Biochemist: The target is the Ig-like domain of rat adhesion G protein-coupled receptor F5: PSNETKFTVTPEFIFEGDNVTLECESEFVSSNTSWFYGEKRSDIQNSDKFSIHTSIINNISLVTRLTIFNFTQHDAGLYGCNVTLDIFEYGTVRKLDVT

The starting nanobody, numbered sequentially, is: QVQLVESGGGLVQPGGSLRLSCAASGSISSDTQNGWYRQAPGKQRELVAHIEPGGSTYYADSVKGRFTISRDNAKNTVYLQMNSLKPEDTAVYYCNEIHLRRPGGSGGLRNARISWGQGTQVTVSS

Predicted starting complex, target first:
């Protein structure tokens, strides 16, 4: 099967100044999703630096996208999505760096 | 990886009963979560019942007292007993299996591997 949780990063190779998009899919339409960075899982919210968009696909799943504008060395680190339902919580992480 | 096959769906009159089965190709273990979901035409797929590794159960309000989830680890099978069926229970029923794992370096966040069955139709009609 595919990865444990669908999680993609675009572009594959990040250069200084790129806009970087992370995409995370929840297979549970009624779940809550959030984005975080760092080992302490600091919440990421919409700002001039970050844009978060979430949509429902085919009444089956949620897809949430985080765009990080003007990615630099300062932005490098651990990023992840968190999926929360009443019955359990899970997610996945990706370490990002400048090529 | 894990394949799930649902069975036991069909046509039943209001007030009737059905028992759904979900046979897993892999072992159902102490770290496995299982659930039943349903989707009616044009609606979102919704949770019906869930069973945790330790046996604790959860039910959607719309089915409490009428539906019972159970698990037989020896047979690698999860069941949904559906009693007092109503027309609004008409849907395709899907079982799933969720393995929660902790990858290194994730700040305590667990990954999930989720497997879904192909679904079984339940129709409640006069």
């Amino acid at each position: 099967p595919s990865n444990e949780t669908k999680f993609t990063v675009t572009p594959e190779f990040i250069f200084e100044g790129d806009n970087v998009t992370l995409e995370c899919e929840s297979e549970f339409v009624s779940s809550n999703t959030s984005w975080f960075y760092g080992e302490k899982r600091s919440d990421i919210q919409n700002s001039d630096k970050f844009s978060i968009h979430t949509s429902i696909i085919n009444n089956i799943s949620l897809v949430t996208r985080l765009t990080i504008f003007n990615f630099t060395q300062h932005d490098a680190g651990l990023y992840g999505c968190n999926v929360t339902l009443d019955i359990f919580e899970y997610g996945t992480v990706r370490k990002l760096d400048v090529t | 990886q894990v394949q799930l096959v649902e069975s036991g769906g069909g046509l039943v009159q209001p007030g009737g009963s059905l028992r759904l089965s979900c046979a897993a190709s892999g072992s159902i273990s102490s770290d496995t979560q299982n659930g039943w979901y349903r989707q009616a035409p044009g609606k979102q797929r919704e949770l019906v019942a869930h069973i945790e590794p330790g046996g604790s159960t959860y039910y959607a309000d719309s089915v409490k007292g009428r539906f019972t989830i159970s698990r037989d680890n020896a047979k690698n099978t999860v069941y949904l007993q559906m009693n007092s069926l109503k027309p609004e229970d008409t849907a395709v029923y899907y079982c799933n299996e969720i393995h929660l794992r902790r990858p290194g370096g994730s700040g305590g966040l667990r990954n999930a591997r989720i497997s879904w069955g192909q679904g079984t139709q339940v129709t409640v009609s006069s």

Structural biologist: All the structures and binding effects here come from computation, not measurement.

Biochemist: Do arginine 110 to leucine and alanine 112 to lysine tighten the nanobody's binding?

Structural biologist: No, predicted binding is far weaker. In the parent, these CDR3 residues make backbone hydrogen bonds to target Gly91 and Thr5, and Ala112 rests against target Tyr90. The variant has no reliable pose; lysine may be too long there.

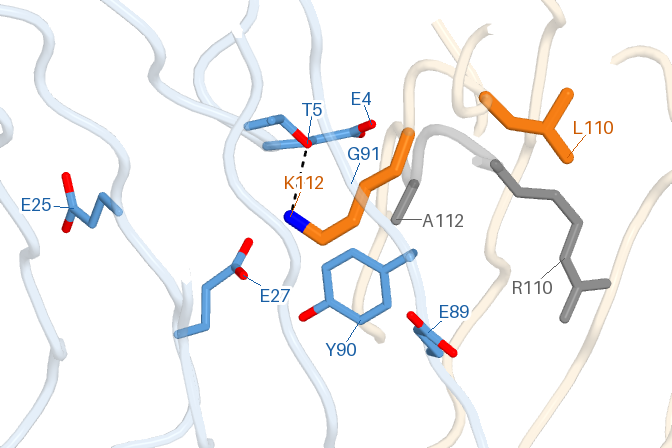
Arginine 110 to leucine and alanine 112 to lysine near target Thr5, Tyr90 and Gly91, with old side chains gray, new ones orange and target residues blue. In every panel, a dashed line is a polar contact in that particular model; the text follows the consensus of the predictions, so the two can differ.

Biochemist: Does tyrosine 58 to leucine with isoleucine 98 to asparagine retain, exceed or fall short of the parent's binding?

Structural biologist: It falls far short in the prediction. Tyr58 in CDR2 and Ile98 in CDR3 cover target Ile87 and Phe88, respectively. Docking becomes uncertain, plausibly because a smaller residue and a polar one shield that hydrophobic patch poorly.

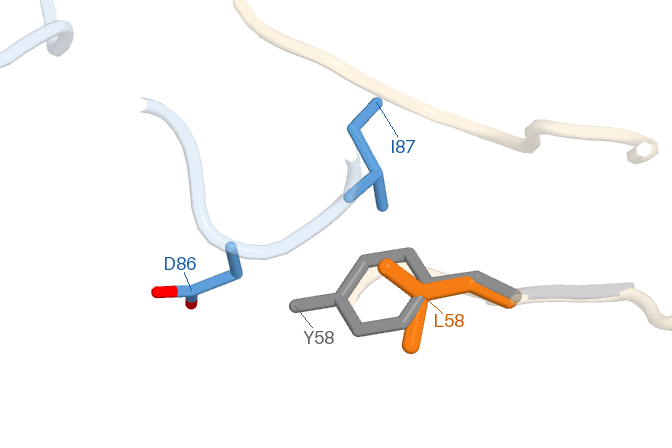
Tyrosine 58 to leucine, overlaid on the parent's pose, beside target Asp86 and Ile87.

Biochemist: Does affinity improve with alanine 112 to asparagine and isoleucine 114 to phenylalanine?

Structural biologist: No, computed affinity drops sharply. The parent's Ala112 meets target Tyr90, and its Ile114 meets target Glu27 and Phe28. Both replacements add bulk, which may explain why no convincing complex emerges.

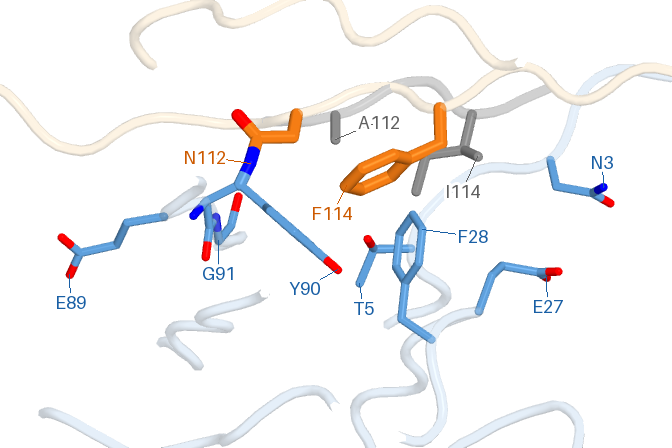
Alanine 112 to asparagine and isoleucine 114 to phenylalanine near target Glu27, Phe28 and Tyr90.

Biochemist: Is serine 106 to tyrosine with glycine 107 to arginine an improvement?

Structural biologist: No, it's predicted to be on par, so the parent stays. Tyrosine extends this CDR3 contact from target Val93 to Phe36, Arg41 and Leu78, while position 107's backbone hydrogen bond switches from target Glu39 to Arg41. The wider contact brings no net gain.

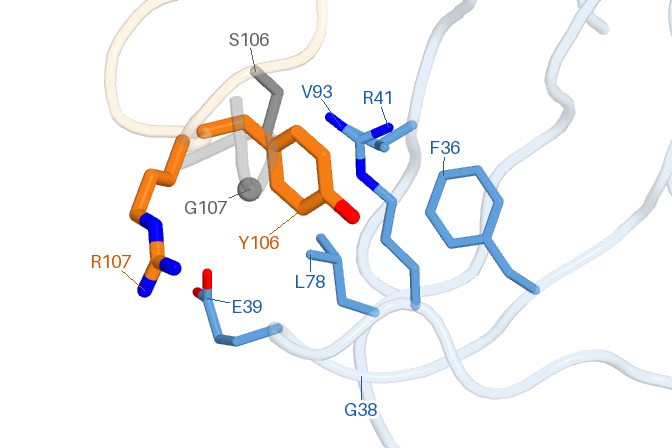
Serine 106 to tyrosine and glycine 107 to arginine near target Phe36, Glu39, Arg41 and Val93.

Biochemist: If the parent acquires isoleucine 98 to valine and leucine 109 to alanine, which way does binding move?

Structural biologist: Steeply downward, most likely, with no dependable pose. Both replacements trim hydrophobic CDR3 contacts: Ile98 with target Phe88, and Leu109 with target Phe36, Arg41, Tyr90 and Gly91. I suspect the deeper cut, at 109.

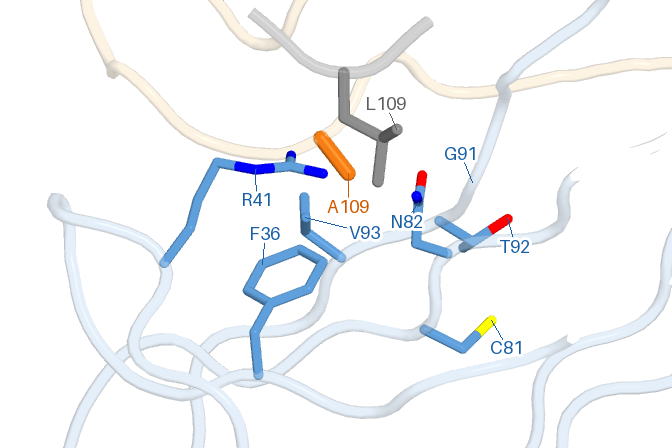
Leucine 109 to alanine near target Phe36, Arg41 and Gly91.

Biochemist: Stronger, weaker or unchanged: arginine 110 to methionine with asparagine 111 to phenylalanine?

Structural biologist: Much weaker, as modelled. The parent's Arg110 pairs backbones with target Gly91, while its Asn111 only grazes target Glu4 and Tyr90 through Thr92. The variant cannot be placed reliably; a large ring may disturb that pairing.

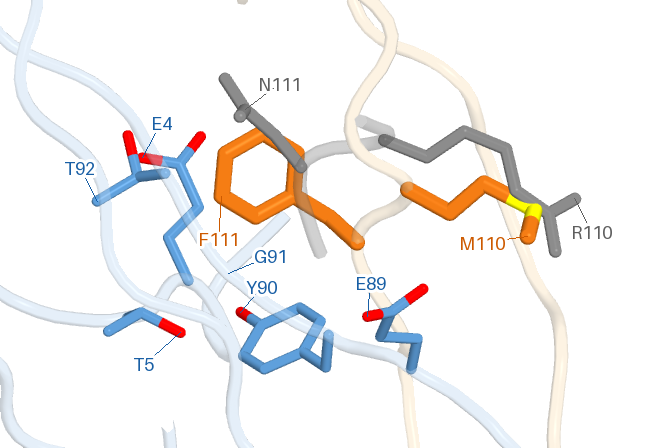
Arginine 110 to methionine and asparagine 111 to phenylalanine near target Glu4, Gly91 and Thr92.

Biochemist: Does the variant with asparagine 111 to valine and alanine 112 to phenylalanine bind more tightly?

Structural biologist: No, far less tightly by prediction, and its placement is unclear. Valine removes a polar group near target Glu4 and Thr92, and phenylalanine may crowd target Tyr90 where alanine fits.

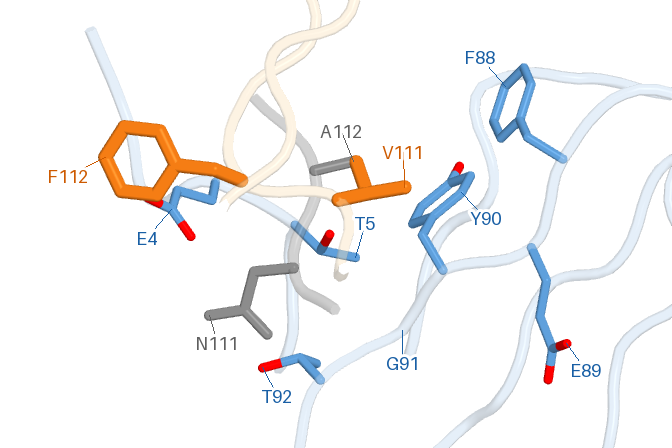
Asparagine 111 to valine and alanine 112 to phenylalanine, overlaid on the parent's pose, near target Glu4, Tyr90 and Thr92.

Biochemist: How does isoleucine 98 to valine with serine 106 to valine compare with the parent?

Structural biologist: It exceeds the parent's predicted binding and becomes the new parent. Val98 still contacts target Phe88. Val106 keeps serine's partner, target Val93, and adds Phe36, Glu39, Arg41 and Leu78. A compact nonpolar group plausibly suits that partly hydrophobic surface, though the replacements share the credit. Tolerance of Val98 also points toward Ala109 as the earlier problem.

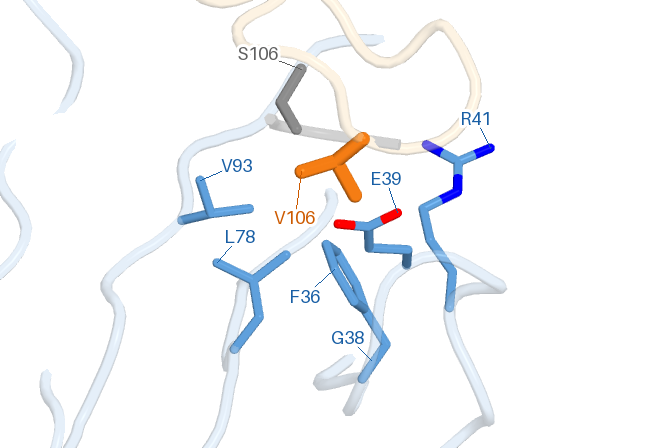
Serine 106 to valine near target Phe36, Glu39, Arg41, Leu78 and Val93.

Biochemist: Would asparagine 96 to leucine with leucine 100 to methionine raise affinity?

Structural biologist: No, predicted affinity plunges and the pose becomes uncertain. In CDR3, Asn96 only brushes target Phe28, and Leu100 target Phe88 through Tyr90. Such light contacts don't explain the loss.

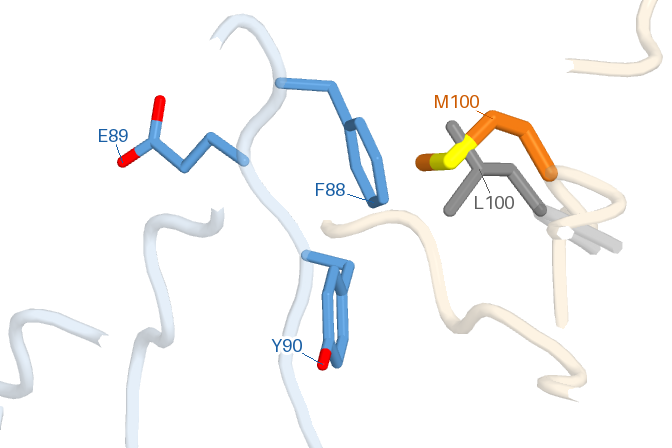
Leucine 100 to methionine beside target Phe88, Glu89 and Tyr90.

Biochemist: Do arginine 113 to proline and isoleucine 114 to valine improve on the parent?

Structural biologist: No, they're a large predicted step backward, leaving no trustworthy pose. The parent's Arg113 lies against target Asn3, and its Ile114 against target Glu27, Phe28 and Tyr90. Proline may distort the backbone, while valine offers less packing surface.

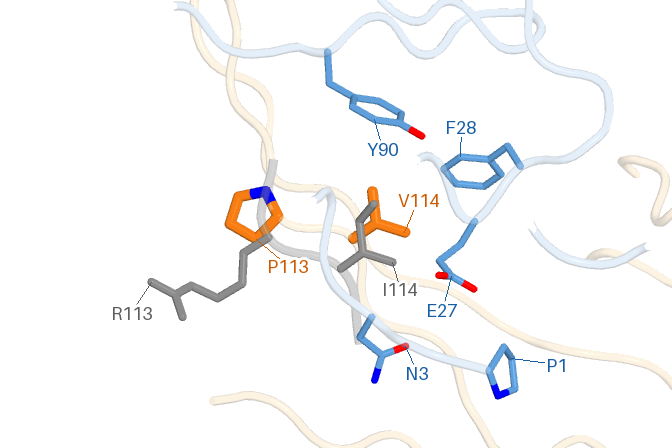
Arginine 113 to proline and isoleucine 114 to valine near target Asn3, Glu27, Phe28 and Tyr90.

Biochemist: Where would leucine 109 to phenylalanine with arginine 110 to glycine take binding?

Structural biologist: Far downward, most likely; no clear docking survives. The parent's Leu109 nestles among target Phe36, Arg41 and Glu89 through Gly91. A rigid ring may fit badly, and flexible glycine could loosen the backbone pairing with target Gly91.

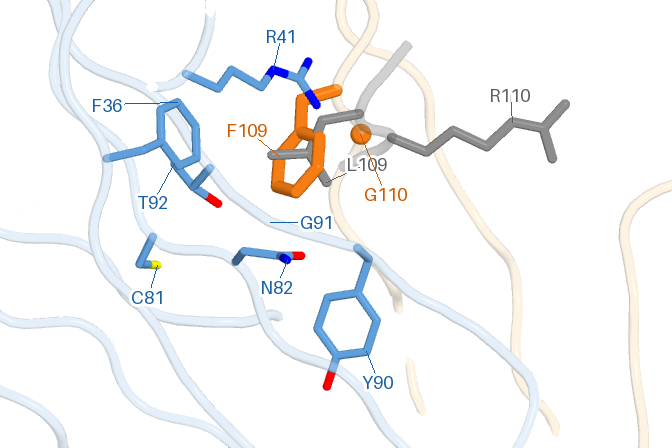
Leucine 109 to phenylalanine and arginine 110 to glycine near target Phe36, Arg41 and Gly91.

Biochemist: Which bin for glutamine 33 to valine with glycine 105 to asparagine: stronger, weaker or unchanged?

Structural biologist: Weaker, by prediction. Position 33 in CDR1, previously without a steady partner, reaches target Phe88. Position 105 trades a glancing touch on target Glu39 for a hydrogen bond to the backbone of target Gly91. Despite these and other gains, the nanobody's Leu47 and Val106 lose target Ile87 and Val93, respectively, which may cost more.

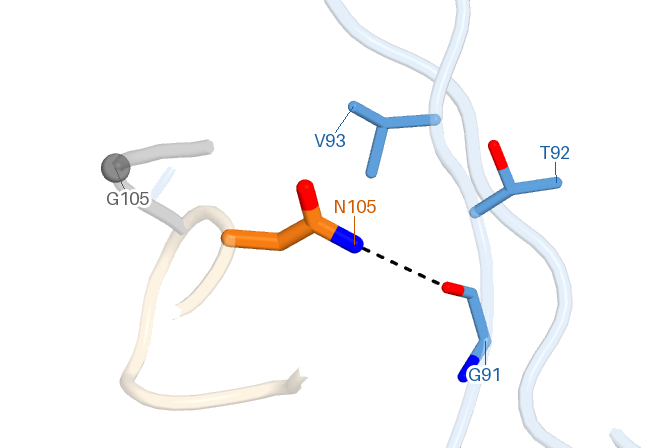
Glycine 105 to asparagine near target Gly91, Thr92 and Val93.

Biochemist: Is binding tighter with valine 98 to leucine and leucine 100 to valine?

Structural biologist: No, it's computed to be much looser, without a credible pose. The parent's Val98 presses on target Phe88, and its Leu100 skims the same ring. Swapping them preserves hydrophobicity, so shape probably matters.

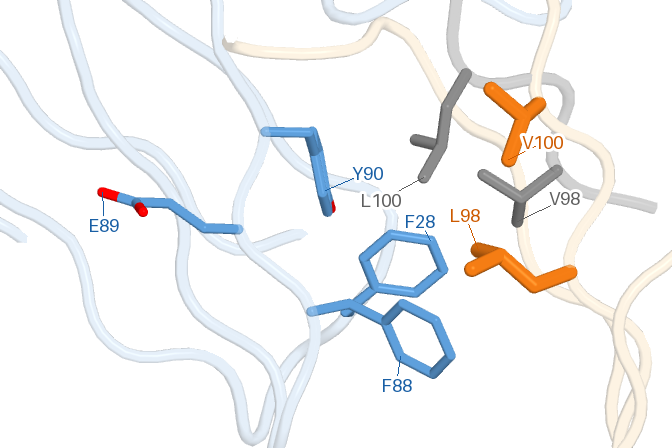
Valine 98 to leucine and leucine 100 to valine near target Phe28, Phe88 and Tyr90.

Biochemist: Does leucine 109 to phenylalanine with asparagine 111 to leucine retain the parent's binding?

Structural biologist: It falls far short in the model, again with uncertain docking. In this parent, Asn111 hydrogen-bonds to target Glu4 and Thr92, which leucine's side chain cannot do. Phe109 may also crowd target Phe36.

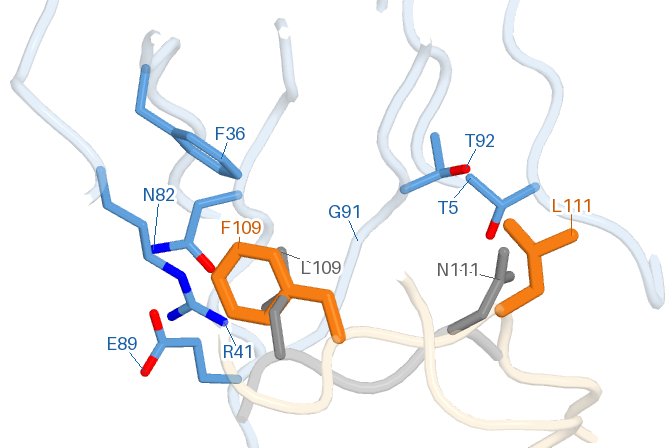
Leucine 109 to phenylalanine and asparagine 111 to leucine near target Phe36, Arg41 and Thr92.

Biochemist: Do arginine 101 to leucine and arginine 110 to isoleucine improve affinity?

Structural biologist: No, predicted affinity drops heavily. Ile110 keeps the backbone bond to target Gly91, but Leu101 forfeits arginine's salt bridge with target Glu4 and finds no steady partner. The nanobody's Leu109 and Ile114 also lose target Tyr90 and Glu27, respectively. Preserving that backbone bond appears insufficient.

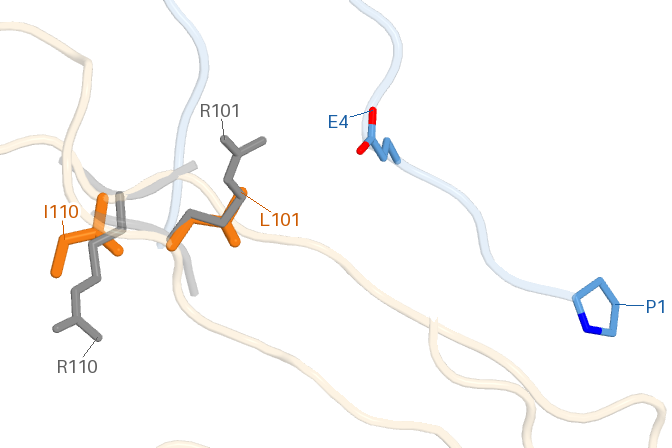
Arginine 101 to leucine and arginine 110 to isoleucine, with target Pro1 and Glu4.

Biochemist: Is glutamine 33 to tryptophan with isoleucine 114 to tyrosine an improvement?

Structural biologist: No, a big step backward in predicted binding. Trp33 newly reaches target Ile87 and Phe88. Tyr114 gives up target Tyr90 but gains hydrogen bonds to the backbones of target Asn3 and Glu27. Meanwhile the nanobody's Arg45, Leu47 and His50 lose their holds on target Glu27, Ile87 and Phe88, respectively. The large rings may displace existing contacts.

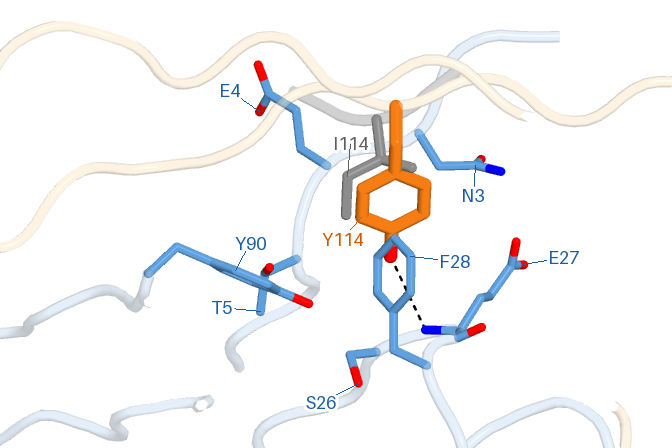
Isoleucine 114 to tyrosine near target Asn3, Glu27, Phe28 and Tyr90.

Biochemist: Suppose the parent acquires alanine 112 to histidine and arginine 113 to threonine. Which way then?

Structural biologist: Sharply downward, most likely. The parent's contacts here, with target Tyr90 and Asn3, give way to an unresolved pose. Every larger residue at 112 so far accompanies a loss, suggesting limited room, though each has a companion replacement.

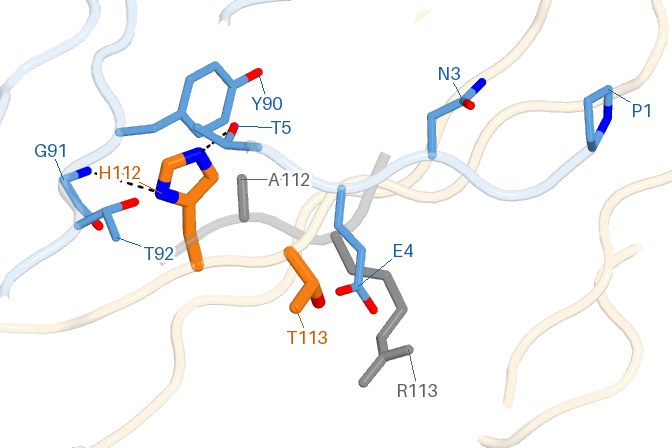
Alanine 112 to histidine and arginine 113 to threonine near target Asn3, Thr5 and Tyr90.

Biochemist: How would you sort glutamate 52 to arginine with proline 103 to valine?

Structural biologist: A stronger binder by prediction, and the new parent. Position 52 in CDR2 still only brushes target Ile87, but arginine also approaches target Asp86, where positive charge may suit better. Position 103 has no steady contact before or after, though removing proline could relax CDR3. The nanobody's Gly107 gains backbone hydrogen bonds to target Glu39 and Arg41, its Leu109 trades target Tyr90 for Thr92, and its Arg45 loses the bond to target Glu27. Either replacement could be responsible.

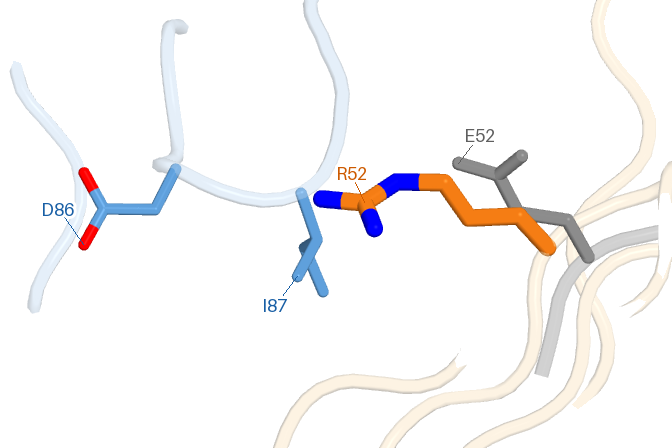
Glutamate 52 to arginine beside target Asp86 and Ile87.

Biochemist: Do glycine 105 to glutamate and asparagine 111 to aspartate tighten binding?

Structural biologist: No, predicted binding is about as tight, so the parent stays. Glu105 settles against target Leu78 and Val93, and position 111's hydrogen bond moves from target Gly91 to Thr5. The nanobody's Val106 exchanges target Phe36 and Val93 for Glu39, and its Gly107 loses the bond to target Glu39. Gains and losses seem to cancel.

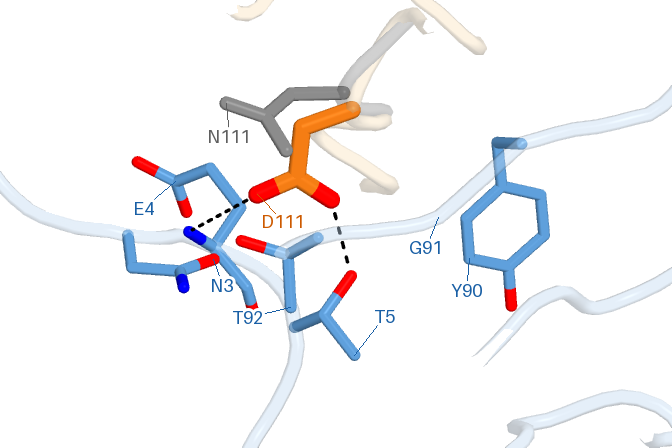
Asparagine 111 to aspartate near target Thr5, Gly91 and Thr92.

Biochemist: Which design is best overall?

Structural biologist: The one carrying isoleucine 98 to valine, serine 106 to valine, glutamate 52 to arginine and proline 103 to valine. It has a confidently modelled interface and better predicted binding than the start: QVQLVESGGGLVQPGGSLRLSCAASGSISSDTQNGWYRQAPGKQRELVAHIRPGGSTYYADSVKGRFTISRDNAKNTVYLQMNSLKPEDTAVYYCNEVHLRRVGGVGGLRNARISWGQGTQVTVSS

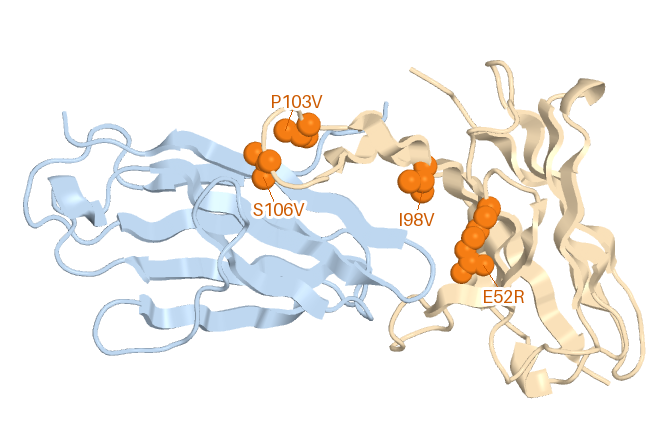
The whole final complex, target pale blue and nanobody pale orange, with side chains that differ from the start as orange spheres.

Biochemist: What does this target want from a binder?

Structural biologist: The predictions favor hydrophobic cover for target Ile87 and Phe88, supplied by the nanobody's Leu47, His50, Tyr58 and Val98, and for target Phe28, supplied by its Tyr37, Ile114 and Trp116. Around target Phe36 and Arg41, they favor compact valine at 106 and leucine at 109, flanked by backbone hydrogen bonds from positions 107 and 110.

They also favor a small polar residue at 111, alanine at 112, arginine at 101 and 110, and possibly positive charge near target Asp86. Avoid enlarging 112, resizing 109 or 114, making 111 hydrophobic, or adding contacts at the expense of existing ones. Because every replacement comes in a pair, these individual preferences remain inferences.